The surface our binder covers is mostly helical, a patch of leucine, methionine and isoleucine mixed with polar and charged side chains, with a few loop residues alongside. It belongs to BrxF, a P-loop-containing protein of the bacterial BREX-3 system.

Here is the target: MIEQTTQLEQAIQQAASQYFRLVILAGAPGSGKTAALQSVAQRAGCELVKVNLELSKRMLELTRIQRSRQVERLFKEIVSGQPGDVVILDNLEILFDADLEVEPLRLLQVSSRNRTVVASWNGSYVDGTLTYAEPGHPEFIQFKQTEAIVLPVQTTEGN

And here is the starting design, a 63-residue minibinder: SPLEAYLKLLGEMLKLIEENPKTLSKERFEEEFEKRVKNYKNPKVIEDMREYVEKVKKEAQAR

Predicted starting complex, target first:
């Protein structure tokens, strides 16, 4: 039983030598991503950043147009405001909202050039393809080249 | 959109607290929150928001 936390820690060390220092933990909603990320955060002495909440707090007073124009800057400010060399991000679903007109994988990549970024991802990683959501979902999208270290979440039987 | 729904929920709960800083009972707070979230899809995202607005409520009542 190789713990997901150890696998993530190894990926974080490997990412430090990459152009984009990005680690993605991919799995379906409820598959254990948050627990694994919380465990890594505890061992690393850093916070688990709840991106949906942090972005929403900063967007409350913005118009729809301002949100799409500012989401990239606001996200980068959230990341840069974290202490330490490793930033751990969870709950990124609002970045995929079509109204924001941002490319979430690209945003993660550019935010990971000078910091190691670990992010949860609601989807799957199969045969080198990173998928967000499922076929038929309005936000469904696939990436054949990620330029990130992608780990599928390890679940116990029965979820 | 899902973003607008999330922002509406957050904004409405913060406004409820702001308008009732000393008088918002736990039962009314929970009722108002649950009414708004019944059809929301992501329970983890909702729980993080609940924790935040509960913190804001406690801070408002302590003043």
């Amino acid at each position: 039983m190789i713990e997901q936390t150890t696998q993530l820690e190894q990926a974080i060390q490997q990412a430090a030598s990459q152009y984009f220092r990005l680690v993605i933990l991919a799995g379906a909603p409820g598959s254990g991503k948050t627990a694994a990320l919380q465990s890594v955060a505890q061992r690393a002495g850093c916070e688990l950043v709840k991106v949906n909440l942090e972005l929403s707090k900063r967007m409350l007073e913005l118009t729809r147009i301002q949100r799409s124009r500012q989401v990239e800057r606001l996200f980068k400010e959230i990341v840069s405001g974290q202490p330490g060399d490793v930033v751990i991000l969870d709950n990124l679903e609002i970045l995929f909202d079509a109204d924001l007109e941002v490319e979430p994988l690209r945003l993660l990549q550019v935010s990971s050039r000078n910091r190691t970024v670990v992010a949860s991802w609601n989807g799957s990683y199969v045969d080198g393809t990173l998928t967000y959501a499922e076929p038929g979902h309005p936000e469904f999208i696939q990436f054949k080249q990620t330029e990130a270290i992608v780990l599928p979440v390890q679940t116990t039987e029965g979820n | 959109s899902p973003l607008e729904a999330y922002l509406k929920l957050l904004g409405e709960m913060l406004k409820l607290i702001e308008e009732n800083p000393k008088t918002l009972s736990k039962e009314r707070f929970e009722e108002e929150f649950e009414k708004r979230v019944k059809n929301y899809k992501n329970p983890k995202v909702i729980e993080d928001m609940r924790e935040y607005v509960e913190k804001v409520k406690k801070e408002a009542q302590a003043r």

The structures are computed, and every verdict rests on a prediction about the interface, not on a measured affinity. The binder meets the target with its first and third helices. Each variant is made from the best design so far, the current lead, and compared with it.

We begin in the first helix with E4Q and L10Q. The binder's Glu4 forms a salt bridge with target Arg64, and its Leu10 rests against target Ser56 and Leu60. Our calculations indicate that the pair disfavors complex formation. Gln10 finds hydrogen bonds, but the salt bridge goes, as do hydrogen bonds to target Asp97 and Asp99. Those losses probably outweigh the gains.

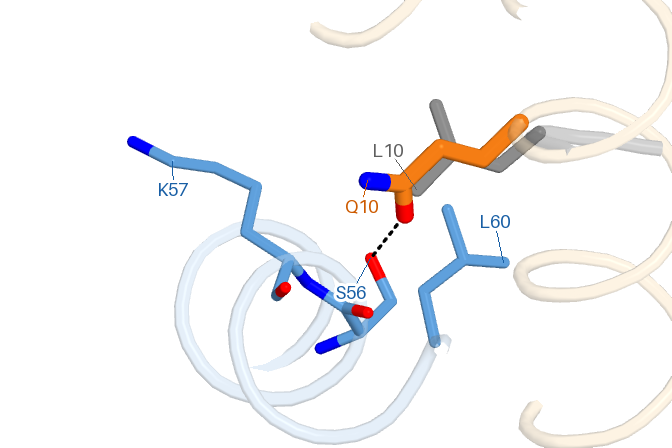
L10Q beside target Ser56, Lys57 and Leu60, with the old side chain gray, the new one orange and target residues blue. In every panel, a dashed line is a polar contact in that particular model; only those that persist from model to model count as bonds in the text.

Now take L7F, L10P and D48N. Binder Leu7 lies against target Ser56, Met59 and Arg67, one turn from Leu10, while binder Asp48 pairs with target Lys50. Next to the current lead, this variant is predicted to bind far worse. It cannot be placed reliably on the target. Proline may well disrupt the first helix, though the other swaps could contribute.

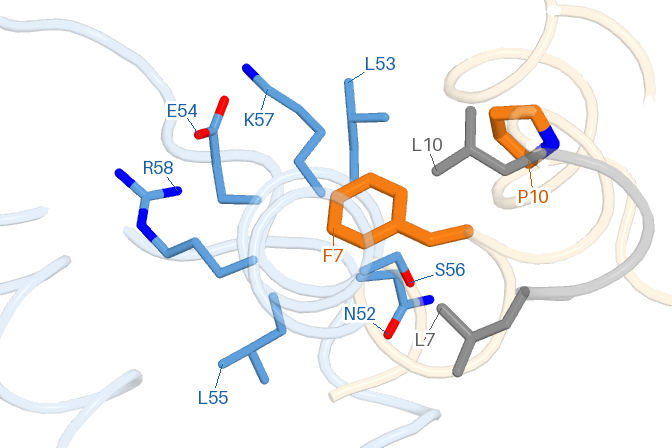
L7F and L10P laid onto the earlier design's pose, beside target residues Asn52 through Arg58.

The next variant pairs L10D with V45Y, replacing the leucine beside target Leu60 and a third-helix valine that touches target Asn52 and Asn91. With these swaps, the binder's modelled hold loosens greatly. No dependable arrangement emerges, so contacts cannot tell us whether the new charge or the new bulk matters more.

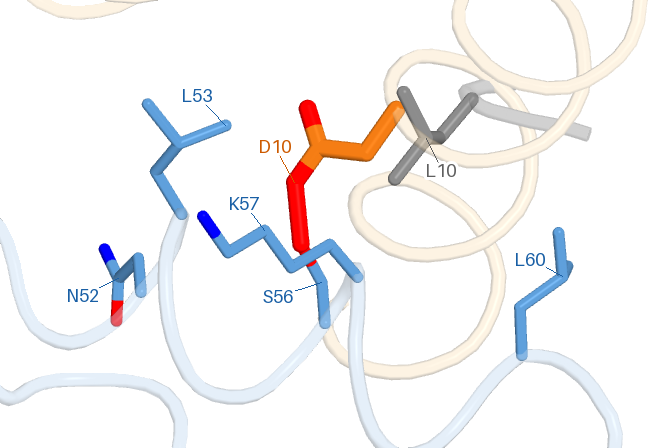
L10D near target Leu53, Ser56, Lys57 and Leu60.

E31R reverses a charge in the binder's second helix, where Glu31 has no lasting contact with the target. It would seem to leave predicted affinity about where it was. Arginine finds no partner either, presumably because it is too far away.

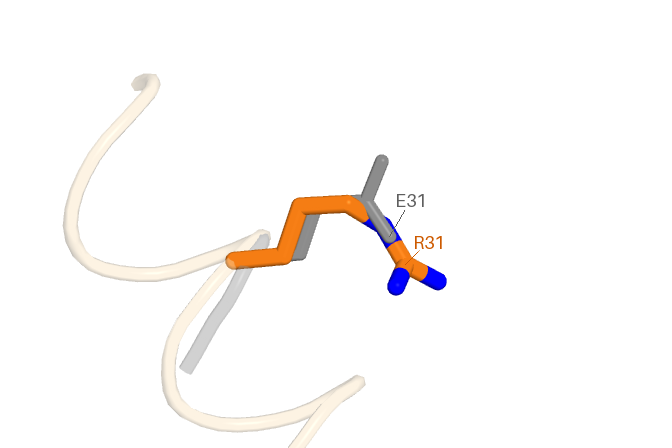
E31R, with no target residue close enough to draw.

Then come L10E, L14N and E51D. Binder Leu10 leans on target Leu60, which binder Leu14 only grazes, and binder Glu51 forms a salt bridge with target Lys50. If tested, this variant is expected to come out far behind the current lead. Its placement is uncertain, but trading two leucines for polar residues plausibly spoils the helix's oily face.

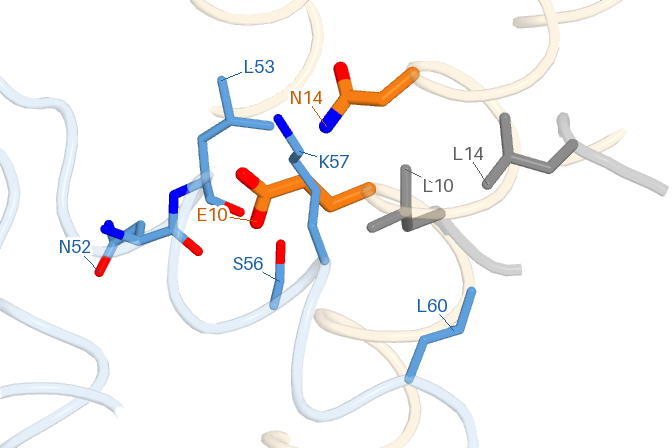
L10E and L14N near target Leu53, Ser56, Lys57 and Leu60.

Consider E4H with G11V. One swap replaces the partner of target Arg64, the other a glycine that just brushes target Leu60. The thing to know about this pair is that it greatly weakens the predicted interaction. There is no trustworthy structure to inspect; a lost charge pair and crowding by valine are both possible causes.

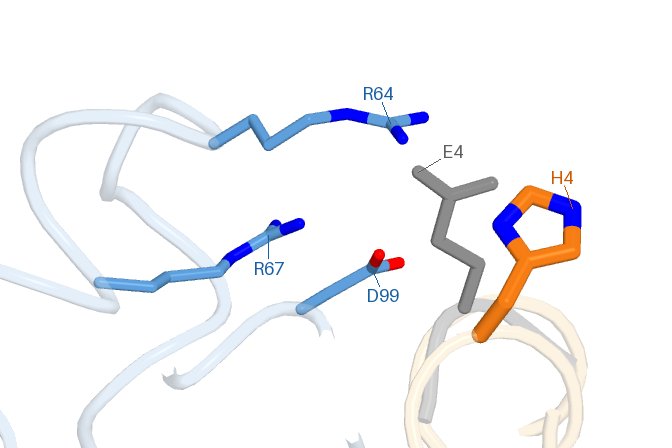
E4H with target Arg64, Arg67 and Asp99.

Next are S1R, L7R and E51Q. Binder Ser1 hydrogen-bonds to target Asp99, Leu7 touches target Met59 and Arg67, and Glu51 pairs with target Lys50. Our calculations indicate that the combination strongly disfavors complex formation. Binder Arg1 gains a salt bridge to target Asp99, and binder Glu4 gains one to target Arg67. But the new arginines sit near target Arg64 and Arg67, and Gln51 scarcely reaches its old partner. Repulsion and lost contacts probably dominate.

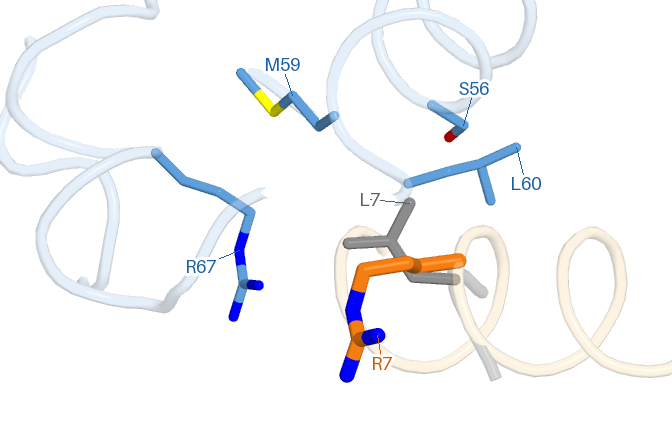
L7R among target Ser56, Met59, Leu60 and Arg67.

L10R comes alone, replacing the leucine against target Ser56 and Leu60. Compared with the current lead, it is computed to bind far worse, and it has no clear placement. Here we can blame a single swap. Every polar, charged or proline replacement at this position has accompanied a setback, which suggests that it needs a hydrophobic side chain comfortable in a helix.

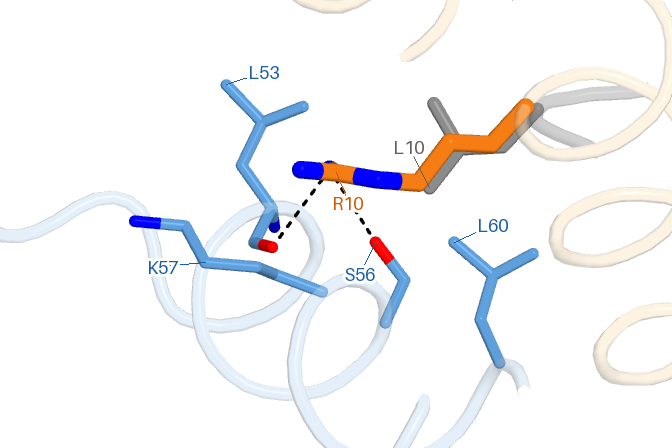
L10R beside target Leu53, Ser56, Lys57 and Leu60.

Now we have L7Q and L14W, changing the leucine against target Met59 and Arg67 and the one at the edge of target Leu60. With both, the predicted grip slackens sharply. The complex is too uncertain to read contacts from. Tryptophan may be too bulky here, but we cannot separate its effect from the glutamine's.

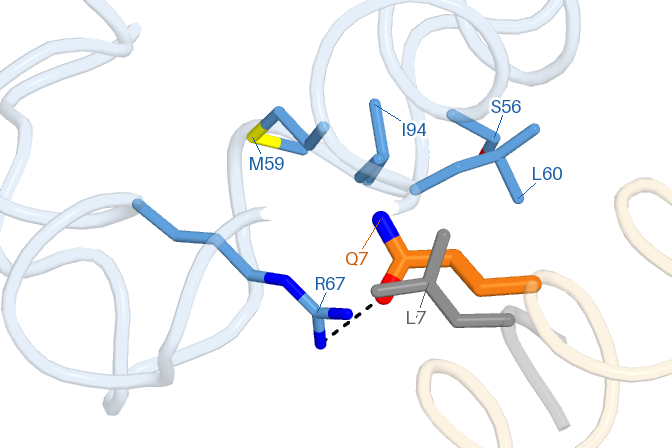
L7Q with target Ser56, Met59, Leu60, Arg67 and Ile94.

Back in the third helix, V45D replaces the valine lying against target Asn52 and Asn91. It would seem that this swap leaves predicted affinity higher. Asp45 hydrogen-bonds to target Asn52, and a short polar side chain probably suits this polar corner. The gain comes despite the like charge of nearby target Glu93 and the loss of binder Glu51's salt bridge. This variant becomes the current lead.

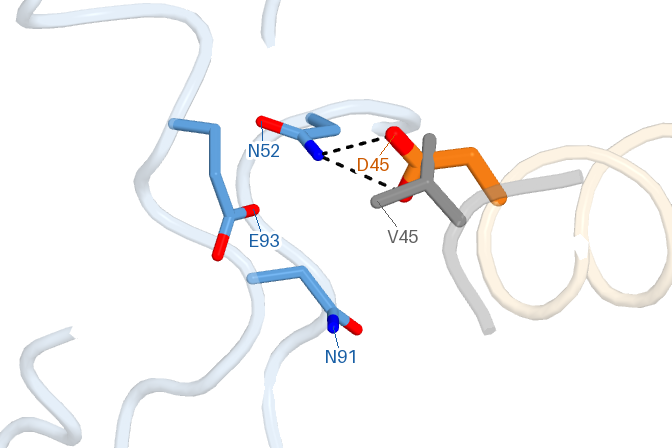
V45D beside target Asn52, Asn91 and Glu93.

On that background come P43E and K44Q, at the start of the third helix, where neither old residue keeps in touch with the target. If tested, the pair should come out roughly level with the current lead. Glu43 makes no lasting contact, and Gln44 only skims target Thr34, Lys50 and Asn91, apparently too little to matter. Neither swap is kept.

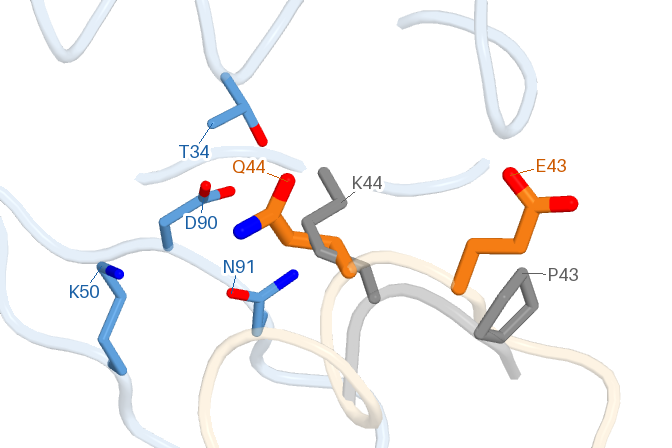
K44Q and P43E near target Thr34, Lys50, Asp90 and Asn91.

Another variant combines L7Q with K44Q. In the current lead, Leu7 touches target Ser56 and Arg67, while Lys44 has no regular partner. What matters about this pair is that it strengthens the predicted interaction. Gln7 hydrogen-bonds to target Arg67 and Gln44 to target Thr34, which may outweigh a lost backbone hydrogen bond from binder Leu3 to target Asp97. Both swaps have appeared in other company without benefit, and neither is isolated here. They go forward together.

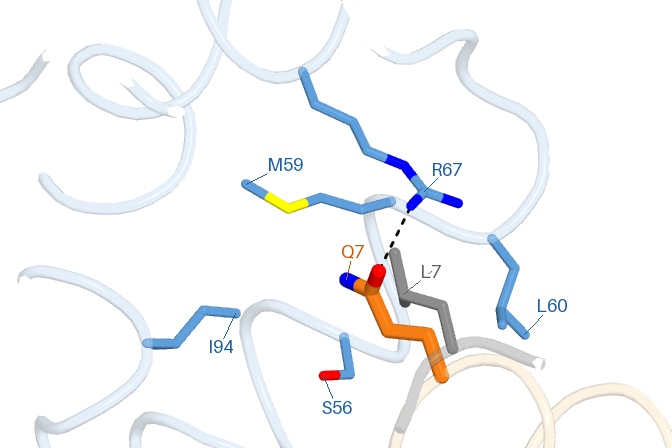
L7Q among target Ser56, Met59, Leu60 and Arg67.

D45R reverses the charge of the aspartate that hydrogen-bonds to target Asn52 and sits near target Glu93. Our calculations indicate that it disfavors complex formation. You might expect a new salt bridge, but Arg45 hardly meets either residue. A well-placed hydrogen bond seems to count for more here than opposite charge, and Asp45 stays.

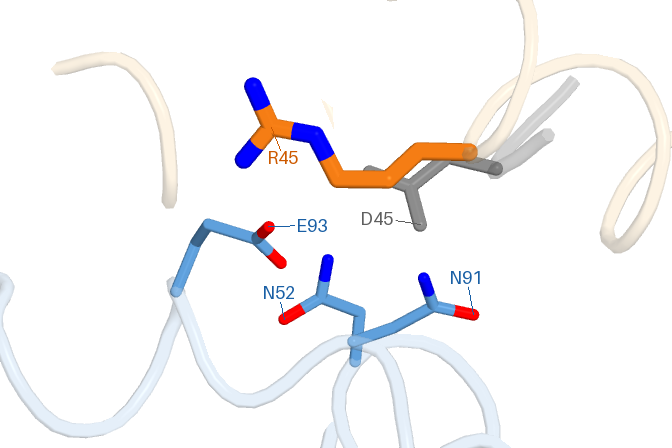
D45R beside target Asn52, Asn91 and Glu93.

E31R comes up again, with binder Glu31 still clear of the target. Next to the current lead, the variant is predicted to bind about equally well. Arg31 again makes no lasting contact, the likely reason, and the swap is not kept.

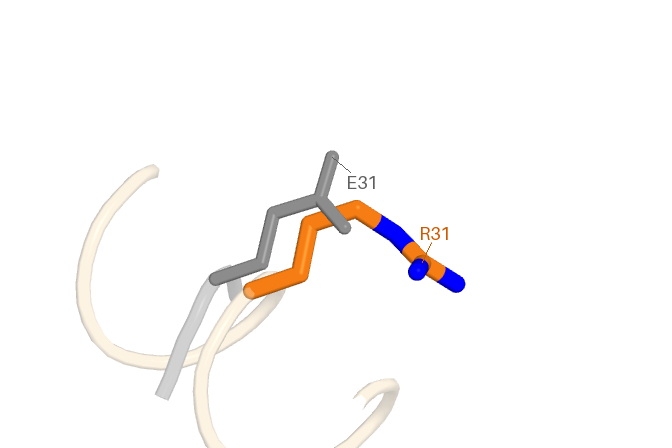
E31R on the binder, with no target residue near enough to show.

L9I changes a first-helix leucine that has no regular contact with the target. With this swap, the modelled hold is essentially unchanged. Ile9 also stays off the interface. Binder Tyr6 and Gln7 gain hydrogen bonds to the target's backbone, and Tyr6 reaches target Ile94, but these contacts bring no evident benefit. The current lead stands.

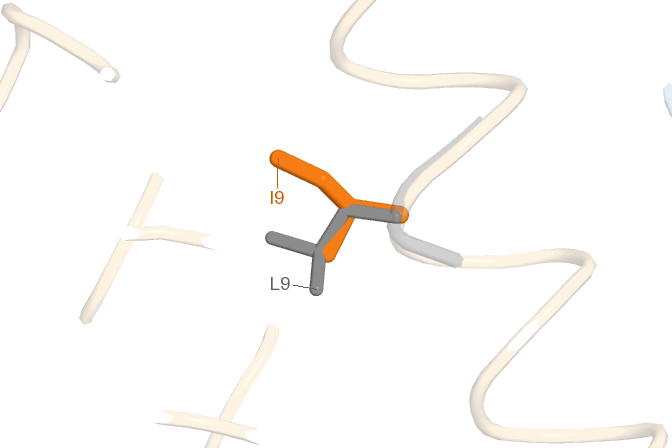
L9I, with no target residue close enough to draw.

Now take Q7L, L9I and Y52W. Binder Gln7 hydrogen-bonds to target Arg67, Leu9 is off the interface, and binder Tyr52 lies against target Leu53 and Lys57. It would seem that together they raise predicted affinity. The restored Leu7 touches target Ser56, Met59, Leu60 and Arg67. Trp52 keeps the tyrosine's contacts and adds target Leu60, while binder Leu10 loses target Lys57 and Leu60. Better coverage of the hydrophobic patch is a plausible reason. L9I alone is neutral, but we cannot divide the credit further. All three swaps are kept.

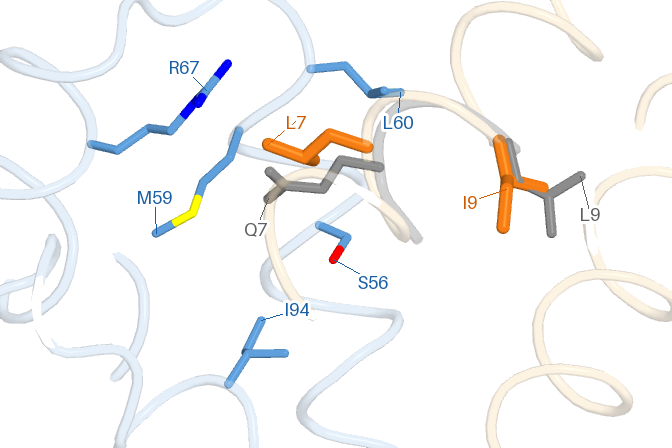
Q7L and L9I with target Ser56, Met59, Leu60, Arg67 and Ile94.

That variant is the best overall. It differs from the start by L9I, K44Q, V45D and Y52W, its interface is modelled with confidence, and it is predicted to bind far better than the starting design.

Here is its sequence: SPLEAYLKILGEMLKLIEENPKTLSKERFEEEFEKRVKNYKNPQDIEDMREWVEKVKKEAQAR

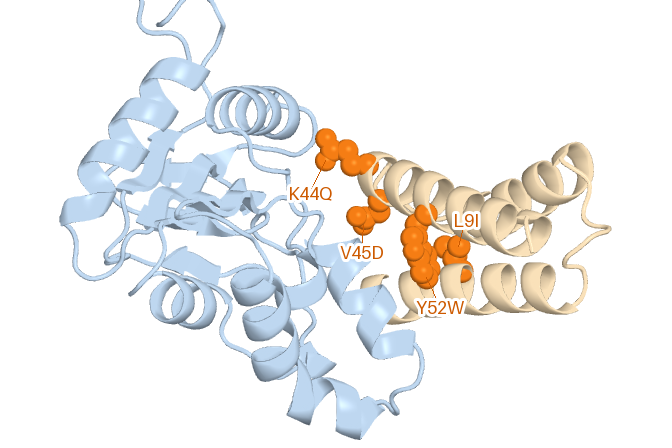
The final complex, with the target pale blue, the binder pale orange and side chains that differ from the start as orange spheres.

So what does BrxF want from a binder? The predictions favor a hydrophobic center, with binder Leu3, Tyr6, Leu7, Leu10 and Trp52 covering the area around target Leu53, Ser56, Met59, Leu60 and Ile94. Binder position 7 can also take glutamine, at least alongside Gln44 and Asp45.

Around that center, they favor acidic side chains with specific partners: binder Glu4 for target Arg64, binder Asp48 for target Lys50, and binder Asp45 for target Asn52, the only gain traced to a single swap. The swaps tried at binder positions 9 and 31 make little difference on their own.

The predictions argue against arginine at binder positions 10 and 45. On the weaker evidence of combined swaps, they also discourage other polar residues or proline at position 10, giving up Glu4, and placing positive charge beside target Arg64 and Arg67.